# Changes to a nanobody against a Micromonospora DUF305 protein

The target was a DUF305 domain-containing protein from Micromonospora.

Target sequence: MIGGLDRVFLHAMTAHQERTLAIVRVAPQRIRQPGLRTLVAAVEATETDEVAQAREWLRAAGPDPGGHRHEHPDPSGAPDPVSRLRDTPAAGYDAVLVAVLVAQQRQAAELARAHLALAASPAVRDLARRIDESRTAQIRLLSALPVARVAP

Starting nanobody, numbered sequentially along the chain: QVQLQESGGGLVQAGGSLRLSCAASGRVSRILRMGWFRQAPGKEREFVAAIIVGFDEINYADSVKGRFTISRDNAKNTVYLQMNSLKPEDTAVYYCAAGRTFGSSTYYDYWGQGTQVTVSS

All structures and binding outcomes were computed, and none was tested by experiment.

## 1. Arg30→Asn and Leu32→Ile

The first mutant changed the binder's CDR1, where Arg30 grazed target Ala41 and Leu32 rested against target Ala42. With Arg30→Asn and Leu32→Ile together, binding dropped, per the model, and the starting design was kept.

Asn30 made no lasting contact, while Ile32 touched target Thr38 as well as Ala42. This mutant alone could not show which change was responsible.

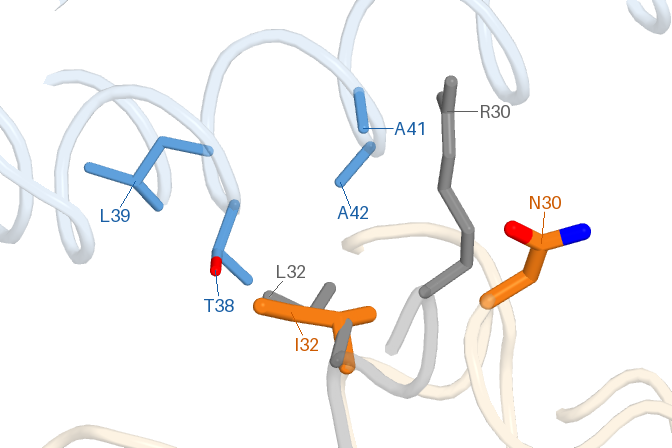
Arg30→Asn and Leu32→Ile, with old side chains in gray, new ones in orange, and target Thr38, Leu39, Ala41 and Ala42 in blue. Here and below, any dashes link polar atoms that lie close in one sampled model; the text counts only contacts that most of the models share.

## 2. Glu57→Tyr

In CDR2, Glu57 formed a salt bridge with target Arg140 and lay against target Leu141. Predicted affinity following Glu57→Tyr decreased relative to the starting design.

Tyr57 touched both residues and hydrogen-bonded to the arginine. A neutral hydrogen bond was probably a poor substitute for the charge pair.

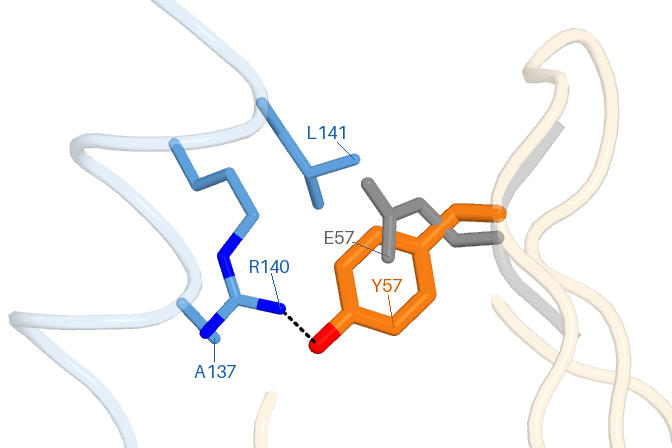
Glu57→Tyr beside target Ala137, Arg140 and Leu141.

## 3. Gly103→Arg

Gly103, in CDR3, had no consistent contact with the target. According to the model, Gly103→Arg likely enhanced binding, and this mutant became the best design so far.

Arg103 only brushed target Arg130, a residue of like charge, so the contacts did not explain the gain. Replacing a flexible glycine may have steadied the loop.

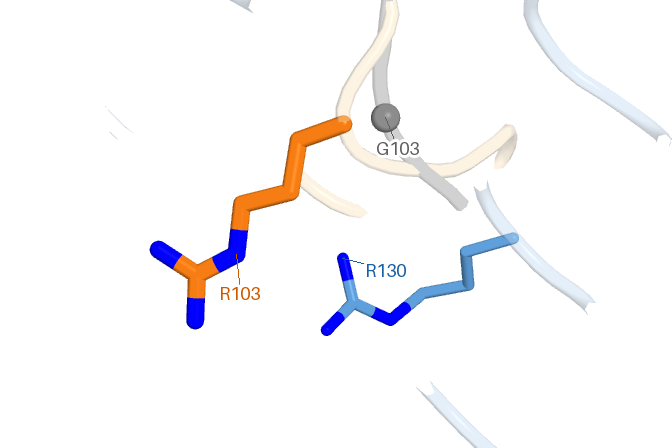
Gly103→Arg with target Arg130.

## 4. Phe55→Tyr

Phe55 of CDR2 covered a nonpolar patch formed by target Gly35, Leu39, Leu141 and Leu145. When Phe55→Tyr was tried, modelled binding fell far below that of the best design so far.

Tyr55 stayed against the leucines but left target Gly35, and binder Arg30 lost a salt bridge it had been making with target Glu44. The added hydroxyl was probably costly to bury among nonpolar side chains.

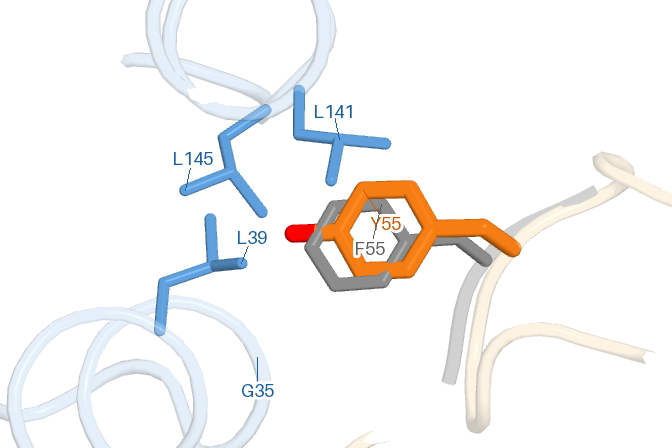
Phe55→Tyr among target Gly35, Leu39, Leu141 and Leu145.

## 5. Phe102→Ser

In CDR3, Phe102 nestled against target Ala42, Gln138 and Leu141, and its backbone hydrogen-bonded to target Thr46. After Phe102→Ser, computed affinity decreased sharply from the best design so far.

The model could no longer place the binder reliably. Serine's small, polar side chain presumably could not fill the space between the target's helices, suggesting that the ring had served as an anchor.

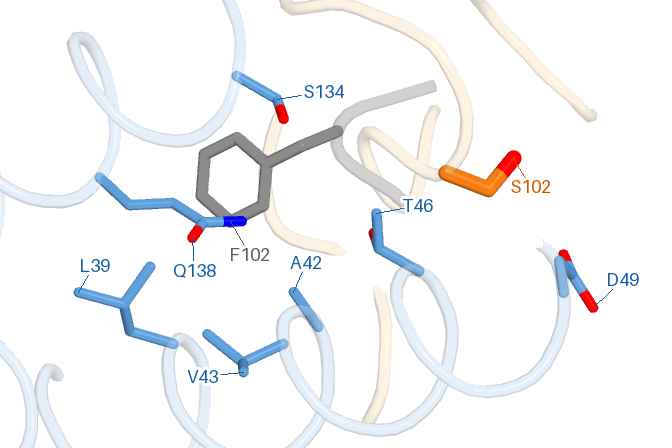
Phe102→Ser with nearby target residues, including Leu39, Ala42, Thr46 and Gln138.

## 6. Ile31→Thr

Ile31 of CDR1 made only glancing contact with target Thr38. The model indicated that Ile31→Thr likely had little effect on binding, and the change was not carried forward.

Thr31 skimmed the same residue, and binder Arg100 gained a salt bridge with target Asp49 without an evident net benefit. Position 31 seemed too peripheral for this change in polarity to matter.

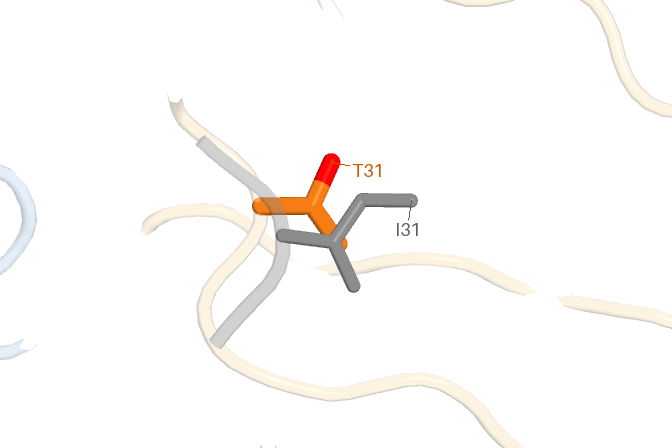
Ile31→Thr, with no target residue near enough to be drawn.

## 7. Leu32→Arg

Binder Leu32 sat against the methyl group of target Ala42. With Leu32→Arg, binding dropped steeply from the best design so far, per the model.

No dependable binding arrangement emerged, so the new contacts were unknown. A long, charged side chain was probably ill suited to a close nonpolar contact with the target helix.

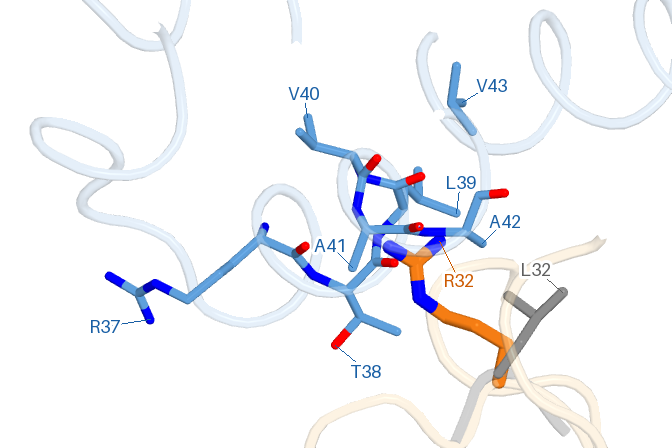
Leu32→Arg laid onto the earlier design's pose, beside target Arg37 through Val43.

## 8. Arg30→Leu and Leu32→Trp

In the best design so far, Arg30 paired with target Glu44 and Leu32 touched target Ala42. Against that reference, predicted affinity following Arg30→Leu and Leu32→Trp decreased greatly.

The binder's position on the target became uncertain. Leucine could not supply the salt bridge, and tryptophan may have been too bulky for its site, but the two effects could not be separated.

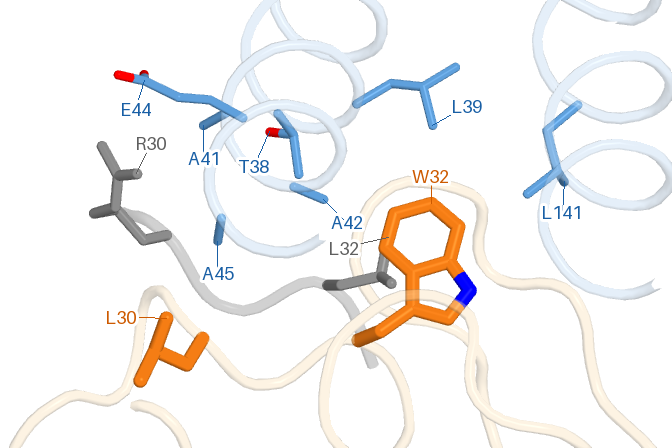
Arg30→Leu and Leu32→Trp with target residues including Thr38, Ala41, Ala42 and Glu44.

## 9. Arg30→Phe

This mutant changed only binder Arg30, the salt-bridge partner of target Glu44. Judging by the model, Arg30→Phe likely diminished binding compared with the best design so far.

Phe30 leaned on target Ala41 instead. Contact with a small alanine apparently did not repay the loss of the charge pair.

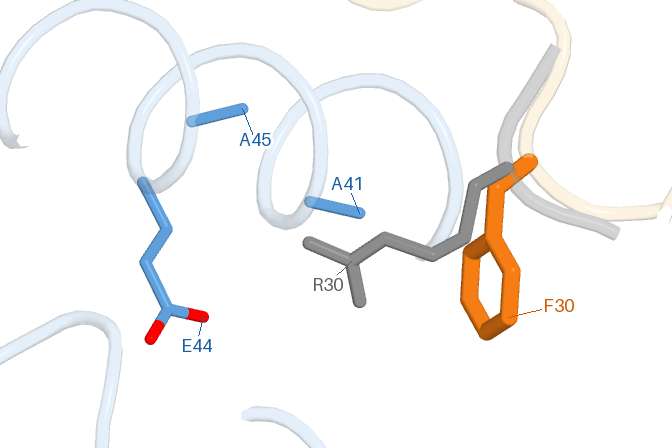
Arg30→Phe near target Ala41, Glu44 and Ala45.

## 10. Leu32→Ile

Binder Leu32, which lay against target Ala42, was changed to isoleucine, this time alone. Modelled binding dropped with Leu32→Ile, leaving the best design so far in place.

Ile32 touched target Thr38 and Ala42. Elsewhere in the binder, Phe102 reached target Leu39 and the Arg103 backbone hydrogen-bonded to target Arg130, but Arg30 lost its bridge to target Glu44. Isoleucine branches closer to the backbone than leucine and may have shifted CDR1, at a cost the added contacts did not cover.

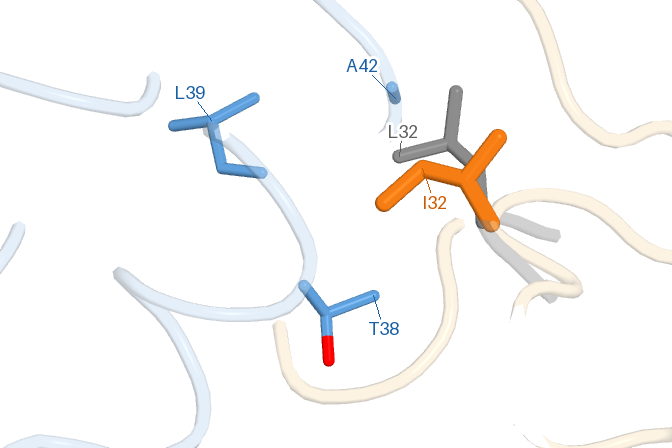
Leu32→Ile beside target Thr38, Leu39 and Ala42.

## 11. Arg30→Met and Phe55→Tyr

Binder Arg30 bridged to target Glu44, while binder Phe55 lay over target Gly35, Leu39, Leu141 and Leu145. With Arg30→Met and Phe55→Tyr, expected affinity fell far below that of the best design so far.

The model found no trustworthy placement for this mutant. Phe55→Tyr had been very damaging alone, so any further cost from losing the arginine could not be judged.

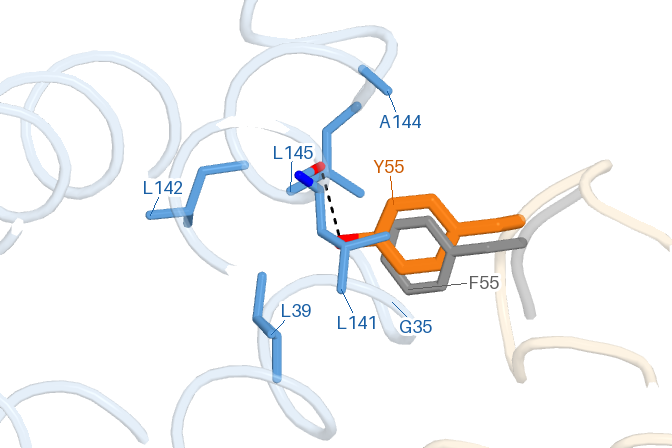
Phe55→Tyr with target Gly35, Leu39, Leu141, Leu142, Ala144 and Leu145.

## 12. Val28→Thr and Gly99→Ala

Neither Val28 in CDR1 nor Gly99 in CDR3 was in persistent contact with the target. From what the model showed, Val28→Thr and Gly99→Ala together likely enhanced binding. Both joined Arg103 in the best design so far.

The new residues also lacked stable target contacts, although binder Phe102 now met target Leu39. An indirect effect on loop shape was plausible, since alanine restricts the backbone more than glycine does, but neither change could be credited alone.

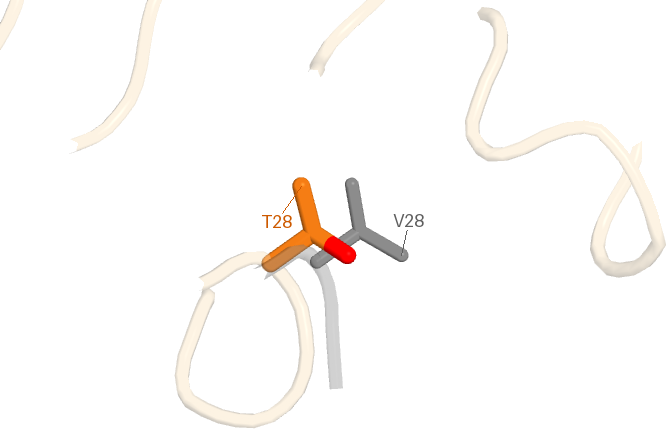
Val28→Thr, with no target residue within drawing distance.

## 13. Ile52→Asn and Phe55→Tyr

In CDR2, Ile52 and Phe55 both touched target Leu141, and the ring also reached target Gly35, Leu39 and Leu145. When Ile52→Asn and Phe55→Tyr were tried, binding dropped sharply from the best design so far, per the model.

The predicted complex was too uncertain for its contacts to be read. Both changes brought polar groups to a hydrophobic surface, though the tyrosine alone might have accounted for the loss.

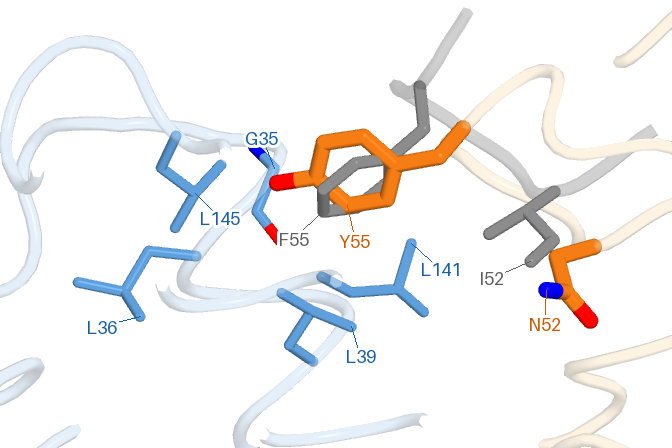
Ile52→Asn and Phe55→Tyr near target Gly35, Leu36, Leu39, Leu141 and Leu145.

## 14. Arg100→Trp

In the best design so far, Arg100 of CDR3 formed a salt bridge with target Asp49. Relative to that design, computed affinity decreased following Arg100→Trp.

Trp100 only grazed target Ala42. Binder Ser104 came against target Arg130, while binder Arg30 lost its bridge to target Glu44. The large ring seemed to offer little packing in return for the lost charge pairing.

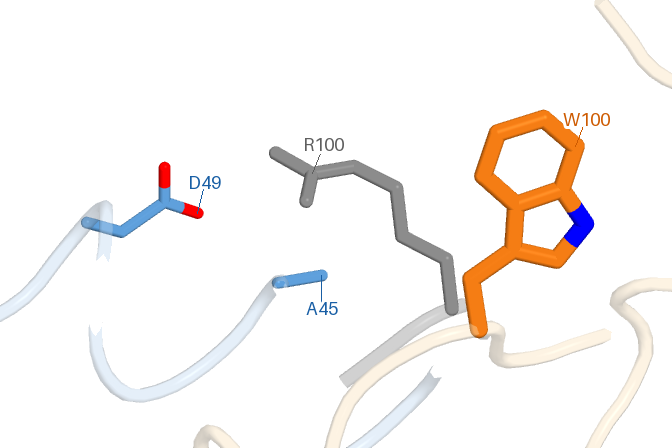
Arg100→Trp with target Ala45 and Asp49.

## 15. Phe55→Tyr and Thr101→Tyr

Binder Phe55 covered target Gly35 and the neighbouring leucines, and Thr101 in CDR3 rested on target Ala45 and Thr46. By the model's account, Phe55→Tyr with Thr101→Tyr likely diminished binding greatly, and neither was kept.

Tyr55 touched target Gly35, Leu141 and Leu145 and hydrogen-bonded to the Leu141 backbone, while Tyr101 lay on target Ala45 and Asp49. Binder Arg30 gained a hydrogen bond to the backbone of target Ala41, and binder Arg103 paired with target Asp49. Binder Phe102 left target Ala42 and met target Ala137.

The new polar contacts may have come with a poorer seating of that anchor. Given the earlier cost of Phe55→Tyr, the part played by Tyr101 remained unknown.

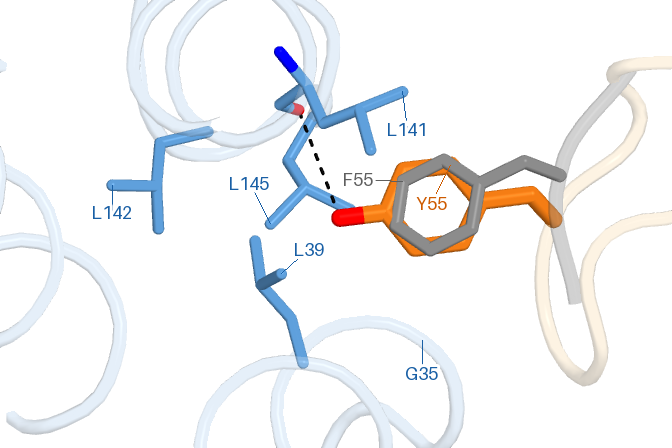
Phe55→Tyr beside target Gly35, Leu39, Leu141, Leu142 and Leu145.

## 16. Phe55→Val

Binder Phe55 still spanned target Gly35, Leu39, Leu141 and Leu145. With Phe55→Val, binding rose above that of the best design so far, per the model, and the change was kept.

Val55 touched only target Gly35. Binder Val53 settled against target Thr38 and binder Glu57 regained contact with target Leu141, while binder Phe102 lost touch with target Leu39. A smaller, still nonpolar side chain may have let CDR2 sit closer, which would also fit the poor showing of the larger, more polar tyrosine.

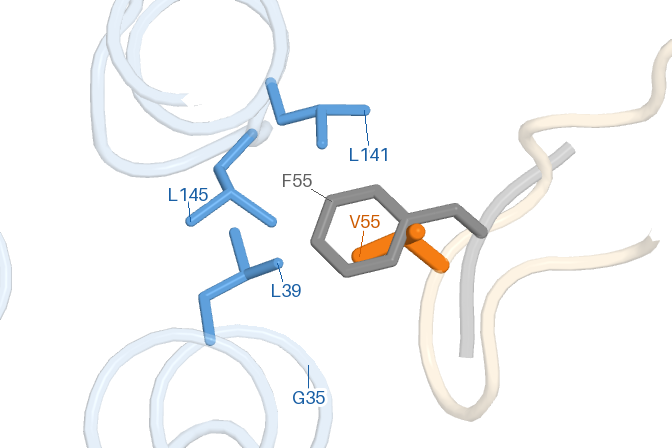
Phe55→Val among target Gly35, Leu39, Leu141 and Leu145.

## The resulting design

Mutant 16 was the best overall, carrying Val28→Thr, Phe55→Val, Gly99→Ala and Gly103→Arg. Its predicted binding was far better than the starting design's, and its interface was modelled with confidence.

Final sequence: QVQLQESGGGLVQAGGSLRLSCAASGRTSRILRMGWFRQAPGKEREFVAAIIVGVDEINYADSVKGRFTISRDNAKNTVYLQMNSLKPEDTAVYYCAAARTFRSSTYYDYWGQGTQVTVSS

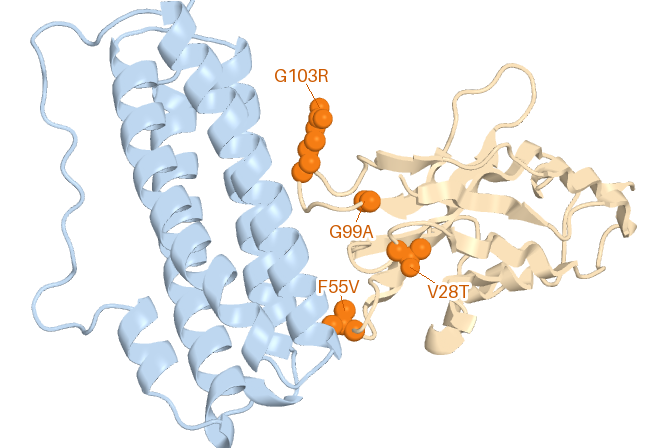
The whole final complex, with the target in pale blue, the binder in pale orange and the side chains that differ from the start as orange spheres.

## What the predictions favored for this target

The predictions favored a closely fitted nonpolar core. Binder position 102 suited an aromatic ring against target Ala42, Gln138 and Leu141, and position 32 suited leucine, even over isoleucine, against target Ala42. Position 55 did best with a small hydrophobic side chain at target Gly35. Binder Ile52, Val53 and Thr101 added packing, although none was changed alone.

Around that core, the models favored complementary charges: Arg30 with target Glu44, Glu57 with target Arg140, and Arg100 with target Asp49. They also preferred binder Arg103 and the combination of Thr28 and Ala99, possibly through effects on the loops.

The changes to avoid, by these predictions, were serine at binder position 102, tyrosine at 55, charge or altered branching at 32, and aromatic replacements for the salt-bridging residues.